Nanobody substitutions against Testis specific 10

The target is Testis specific 10, from Boreoeutheria: MIKSTSEGPRRLSPSSRGTNCDVELLKTRDREELKDMLEKYERHLAEIQDNIKILTSERDKTFLLYEQAQEEIARLRREMMKSCKSPKSTTAHAILRPVETERDTAFTDLRRMTIERDSLRERLKV

The starting binder is a nanobody, numbered sequentially along its chain: EVQLVESGGGVVQPGGSLRLSCVASRIDFSSNSMAWYRQTPGNQRDWLATIFSNGGTIYADSVKGRFTVSRDNAKNTVYLQMNSLRPEDTALYYCRDKDWGYWGQGTLVTVSS

The two are predicted to dock like this:
């Protein structure tokens, strides 16, 4: 997105020797417009990099939550088998369901964050 | 009782490839999530990849793009395809049943010149 370069109120410098032509002024304008575009592009890249760092941190936290819930589910299932109780009984479902819900929520979030971060990484490679 | 048996480890040169297998017994394999880990001496086991019952996968950043996890439910087997191997990949590799928390015995992978 190119900003209109405000029309410099200053015209040809008095120290300019004679025949500084419109071509040199146009070349200077074009160079300044390109510099402005490059600076905006660099700022945009920095914002993308910052977003990748934030998403990576959130993804790591969410993965930990997923792992903790999955380990608790596995532990509960092993304890139920030691008691000769079916993991599919009504009592087993009542115990497992809250932790399974936590796991499934974390998994959905993890997939979304991973897709978003990978998309941002691809934009940086261009 | 659940048993997990890894195989396919061996010695390979840097840049080489290996495919590990993990055969599960006495479980409803098609409903389970399975994962691969590795361990070097004196360190904790590092998670590498998980494959879910629906075939979805997630990878640790250190192996993404080089390792691929897959499953064959008809054979109760999960695989780890390891490409572009590096000396740092030298480790004991384990599979794990994430639904019950059982571990396999491990298979050794050595990457050296």
């Amino acid at each position: 997105m190119i900003k209109s370069t405000s029309e410099g109120p200053r015209r040809l410098s008095p120290s300019s020797r004679g025949t500084n032509c419109d071509v040199e002024l146009l070349k200077t304008r074009d160079r300044e417009e390109l510099k402005d575009m490059l600076e905006k592009y660099e700022r945009h890249l920095a914002e993308i990099q910052d977003n990748i760092k934030i998403l990576t941190s959130e993804r790591d936290k969410t993965f930990l939550l997923y792992e903790q819930a999955q380990e608790e589910i596995a532990r509960l299932r092993r304890e139920m088998m030691k008691s000769c109780k079916s993991p599919k009984s009504t009592t087993a479902h009542a115990i497992l369901r809250p932790v399974e819900t936590e796991r499934d929520t974390a998994f959905t979030d993890l997939r979304r964050m991973t897709i978003e971060r990978d998309s941002l990484r691809e934009r940086l490679k261009v | 009782e659940v048993q997990l048996v890894e195989s396919g480890g061996g010695v390979v040169q840097p840049g080489g490839s290996l495919r590990l297998s993990c055969v599960a017994s006495r479980i409803d394999f098609s409903s389970n999530s399975m994962a691969w880990y590795r361990q070097t001496p004196g360190n904790q086991r590092d998670w590498l990849a998980t494959i879910f019952s629906n075939g979805g996968t997630i990878y640790a950043d250190s192996v993404k793009g080089r390792f691929t996890v897959s499953r064959d439910n008809a054979k109760n087997t999960v695989y780890l395809q390891m490409n572009s191997l590096r000396p740092e990949d030298t480790a004991l590799y384990y599979c794990r049943d994430k639904d019950w928390g059982y571990w396999g015995q491990g298979t050794l992978v050595t990457v050296s010149s």

All structures and outcomes here come from a structural model, so they are plausible predictions that no experiment has checked.

In the binder's CDR3 loop, K98 forms salt bridges with target E67 and E71, and both packs against and hydrogen-bonds to Q70. G101 grazes target A74 and R78. Is the K98E, G101Q variant a weaker or stronger partner? Result: much weaker, it appears, with no reliable placement on the target. A negative charge facing two glutamates is a likely cause, though G101Q may contribute.

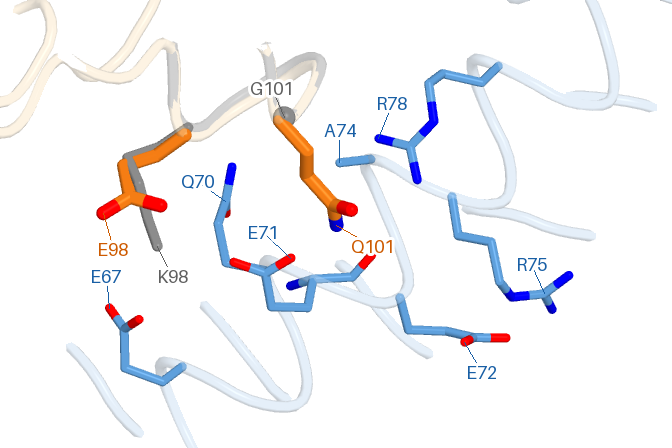
K98E and G101Q laid onto the parent's pose near target E67, E71, A74 and R78, with old side chains gray, new ones orange and target residues blue. Each close-up shows one of several predicted models, with close polar atoms joined by dashes; the text counts only contacts that most of the models share.

Binder R96, also in CDR3, forms a salt bridge with target E71. Might the R96G variant be expected to bind more poorly? Result: yes, far poorer binding is expected, and the pose becomes uncertain. Glycine removes the charged side chain and may also loosen the base of the loop.

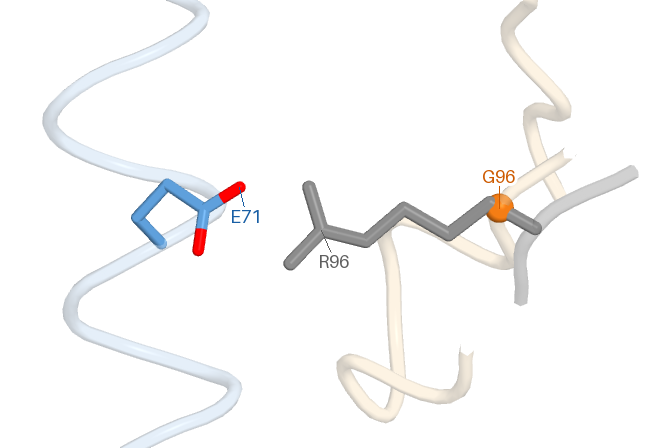
R96G beside target E71.

Binder S33, in CDR1, brushes target Y66, while G101 lies lightly against A74 and R78. Is S33L with G101F a good or bad idea for binding? Result: bad; predicted affinity falls sharply, and no dependable pose emerges. Both substitutions add bulk, so crowding at either site is plausible.

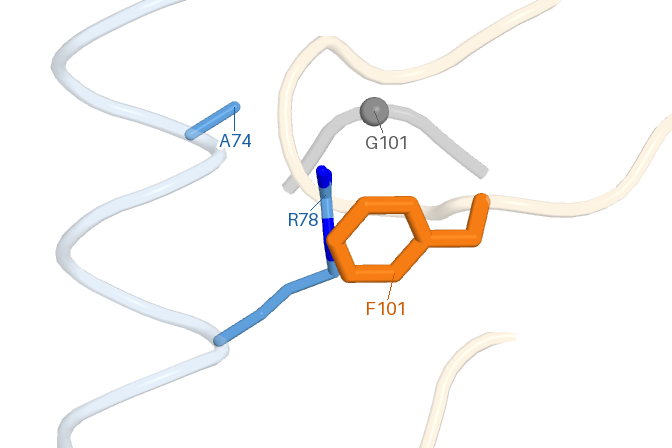
G101F laid onto the parent's pose near target A74 and R78.

Binder F52, in CDR2, rests on target Y66 and F107, and Y102, in CDR3, rests on target R78. Does F52L with Y102R make a weaker or stronger partner? Result: weaker, it appears, with the placement unresolved. The new arginine could repel target R78, or leucine could fit the aromatic patch poorly.

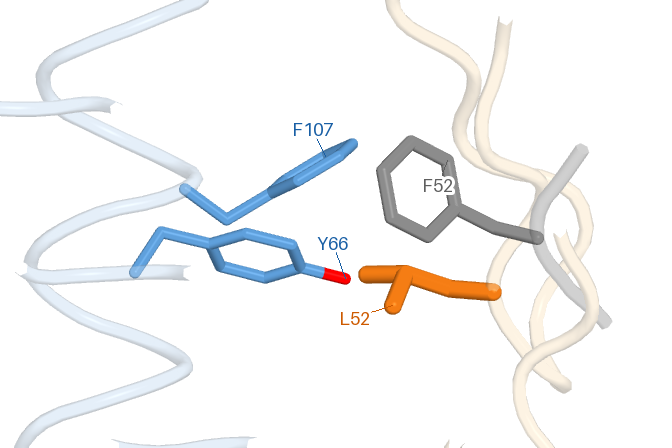
F52L beside target Y66 and F107.

Now F52L comes with R96Y, changing the binder residues that touch target Y66 and F107 and pair with E71. Should we expect poorer binding? Result: yes, much poorer, and the model settles on no clear pose. Tyrosine cannot form a salt bridge, which may explain the loss, although F52L could share the blame.

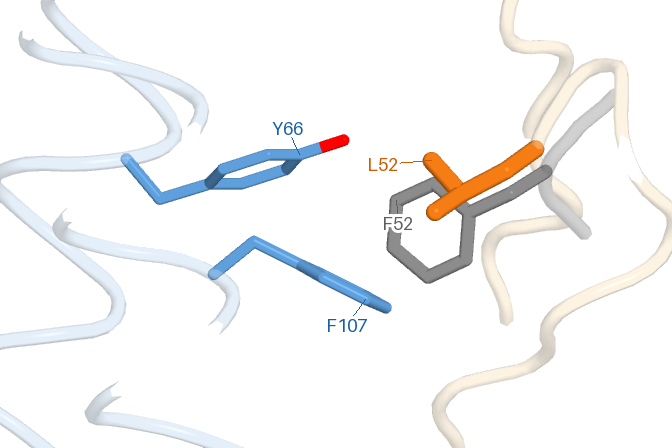
F52L with target Y66 and F107.

Binder Y59, in CDR2, makes a backbone hydrogen bond with target R59. Binder D99, in CDR3, holds target R77 through a salt bridge and a backbone hydrogen bond. Is Y59T with D99L a good or bad idea? Result: bad; computed binding drops steeply, leaving no trustworthy pose. A backbone bond can survive a side-chain change, so suspicion falls more on the lost charge at 99.

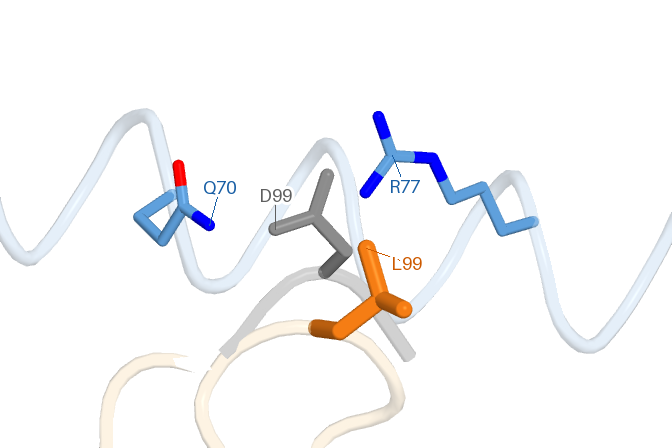
D99L near target Q70 and R77.

Next to D99 and its bridge to target R77, binder W100 lies against R77 and M81 and makes a backbone hydrogen bond with R78. Is the D99I, W100Y variant weaker or stronger? Result: weaker in the prediction, without a well-defined pose. It gives up a charge and shrinks an aromatic surface, and either could matter.

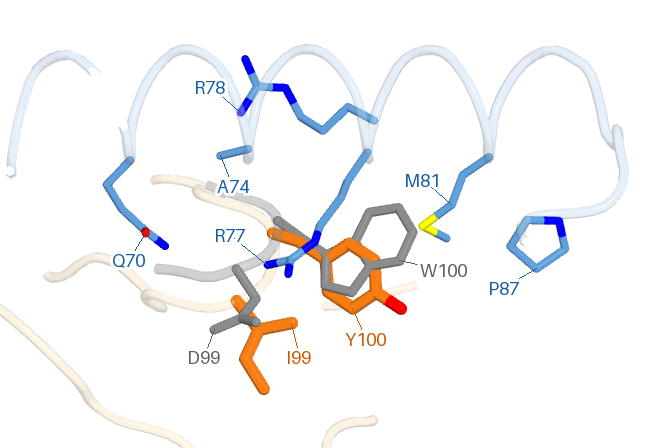
D99I and W100Y near target R77, R78 and M81.

Binder N54, in CDR2, has no consistent target contact, whereas K98 engages E67, Q70 and E71. Might N54S with K98I bind more poorly? Result: yes, a large loss is expected, and the placement is unreliable. K98I is the likelier cause, since it offers a hydrocarbon side chain to two acids.

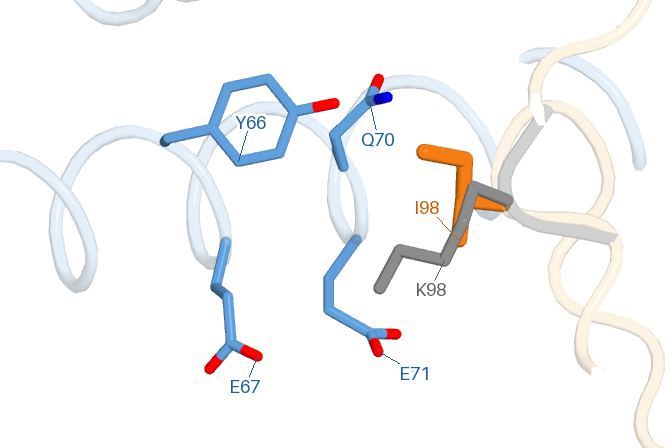
K98I near target E67, Q70 and E71.

Consider Y59S with R96Y, at the binder positions that hydrogen-bond to target R59 and pair with E71. Good idea or bad? Result: bad; predicted affinity declines, with no convincing pose. Losing the E71 bridge again seems relevant, but the part played by Y59S is unknown.

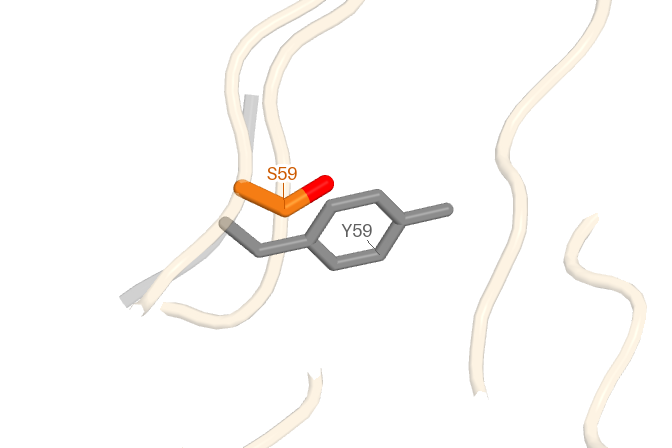
Y59S, with no target residue close enough to draw.

S33T and F52I alter the binder's light touch on target Y66 and its packing on Y66 and F107. Is this variant weaker or stronger? Result: stronger, it appears, and it becomes the parent. T33 packs against target Q70, while I52 keeps F107 but leaves Y66. Binder I58 gains target F107 and R111, and D99 gains a hydrogen bond to Q70. D99 loses its backbone bond to R77, and Y102 its packing on R78. The two branched side chains may let the surfaces settle together differently, though neither can be credited alone.

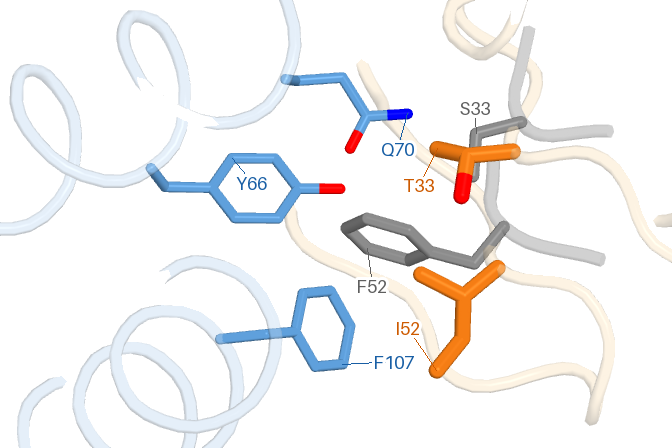
S33T and F52I near target Y66, Q70 and F107.

In this parent, CDR2 residue I58 nestles against target F63, F107, L110 and R111, while D99 bonds to Q70 and pairs with R77. Might I58T with D99S bind more poorly? Result: yes, far more poorly by prediction, and no firm pose is found. Small polar side chains probably cannot replace the hydrophobic packing, the salt bridge, or both.

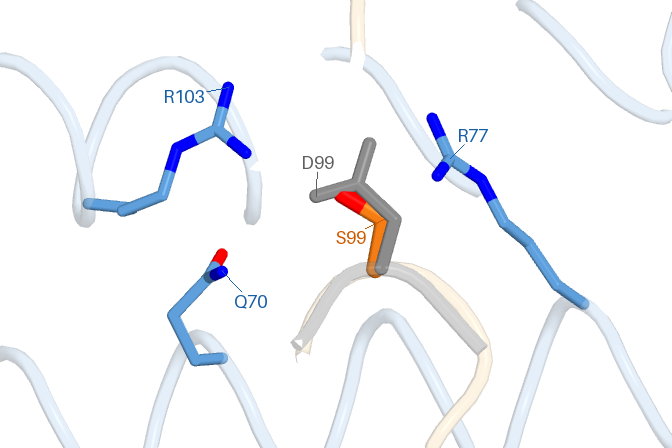
D99S near target Q70, R77 and R103.

What about I58M alone, at that same contact with target F63, F107, L110 and R111: good idea or bad? Result: neither, really; predicted binding holds steady, and the parent stays. M58 keeps F107 and L110, and picks up Y66 in place of F63 and R111. A flexible hydrophobic side chain seems to serve about as well here.

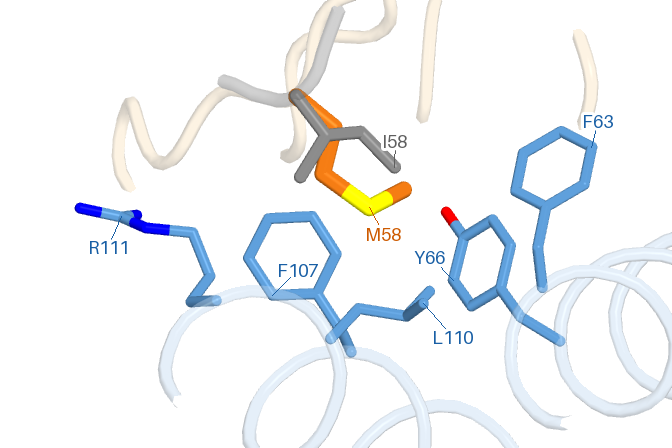
I58M among target F63, Y66, F107, L110 and R111.

Binder G56, in CDR2, only skims target F107 and R111. Is the G56K variant a weaker or stronger partner? Result: stronger, the model suggests, and it becomes the new parent. K56 packs against both residues, although binder I58 loses target L110. Lysine's long hydrocarbon stem probably supplies surface that glycine lacks, outweighing any repulsion from the arginine.

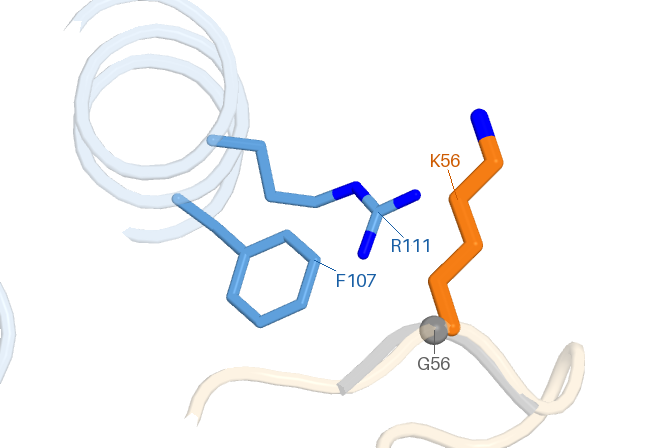
G56K beside target F107 and R111.

Binder T33 now just brushes target Y66 and Q70, and K98 still engages E67, Q70 and E71. Should T33S with K98N be expected to bind more poorly? Result: yes, poorer binding is expected. S33 makes the same light contacts, and N98 still touches and hydrogen-bonds to Q70, but both salt bridges vanish. Binder Y59 gains a backbone bond to target R59, and W100 reaches target P87. These gains apparently fall short, with the missing charge the likeliest cost.

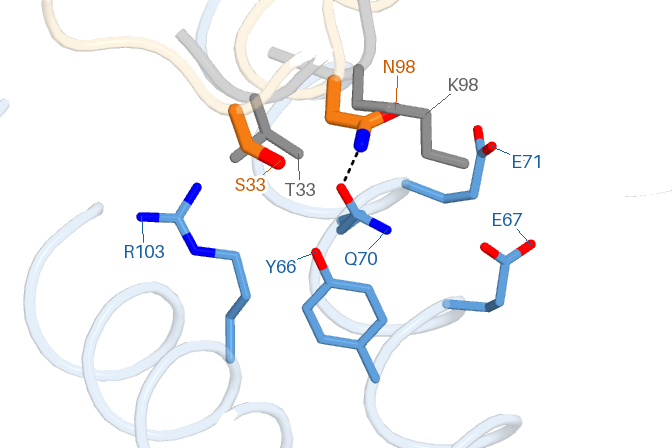
K98N and T33S near target Y66, E67, Q70 and E71.

Binder D99 at this point bridges target R77 and R103, packs on R77 and hydrogen-bonds to Q70. Is D99M a good or bad idea? Result: bad; modelled affinity drops heavily. M99 still lies against R77 and makes a backbone bond with it, and binder Y59 gains its bond to target R59. Both salt bridges and the Q70 bond are gone, however. As this substitution comes alone, it is good evidence that packing cannot replace the acid.

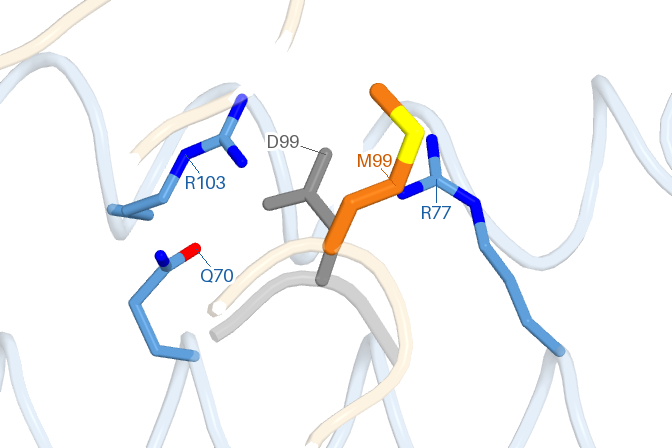
D99M near target Q70, R77 and R103.

Binder I58 sits against target F107 and R111, and K98 against E67, Q70 and E71. Does I58W with K98W give a weaker or stronger partner? Result: far weaker, it appears, with no credible pose. The large rings may crowd the interface, and position 98 again loses its charge.

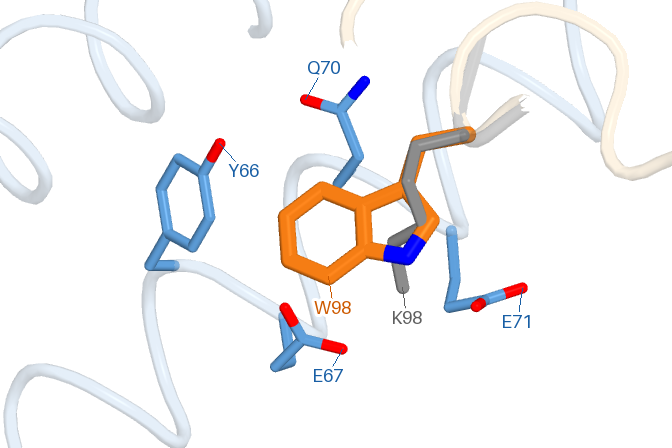
K98W laid onto the parent's pose near target E67, Q70 and E71.

Might R96Y by itself, replacing a binder arginine paired with target E71, bind more poorly? Result: yes, much poorer binding is expected. Y96 makes no lasting target contact, and binder K98 also loses its bridge to E71, while I58 regains target L110. R96 may therefore both bind the glutamate and help position its neighbor.

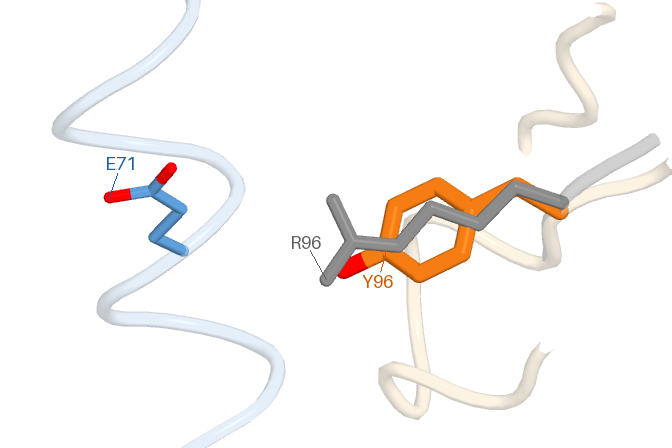
R96Y beside target E71.

The best design carries S33T, F52I and G56K: EVQLVESGGGVVQPGGSLRLSCVASRIDFSSNTMAWYRQTPGNQRDWLATIISNGKTIYADSVKGRFTVSRDNAKNTVYLQMNSLRPEDTALYYCRDKDWGYWGQGTLVTVSS

It is predicted to bind far better than the starting nanobody, with moderate confidence in the modelled interface.

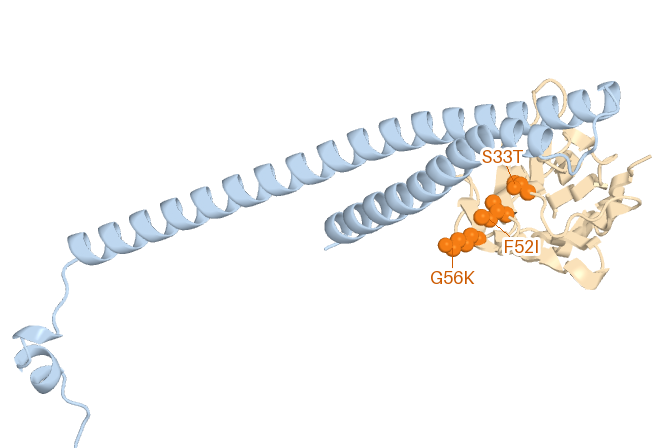
The final complex, with the target pale blue, the binder pale orange and the side chains that differ from the start as orange spheres.

What, then, does this target want? The predictions favor matched charges in CDR3: binder R96 facing target E71, K98 facing E67 and E71, and D99 facing R77 and R103. Every variant that removes one of these charges is predicted to bind worse, with single substitutions supporting the case at 96 and 99.

In CDR2, the predictions favor packing around target F107 and R111, with a long lysine at binder position 56 and isoleucine or methionine at 58. Isoleucine at 52 is favored together with threonine at 33 in CDR1.

The modelled interface also uses binder W100 against target R77 and M81, and a backbone bond from T57 to target R111. From the framework, W47 rests on target F63, D61 pairs with target R59 and R117, and K64 pairs with D118 despite lying near the like-charged R117. None of these binder positions is tested alone.

Above all, the predictions argue against neutralizing or reversing the CDR3 charges. Larger residues at 101, leucine at 33 or 52, and threonine or tryptophan at 58 also deserve caution, though each appears only alongside another substitution.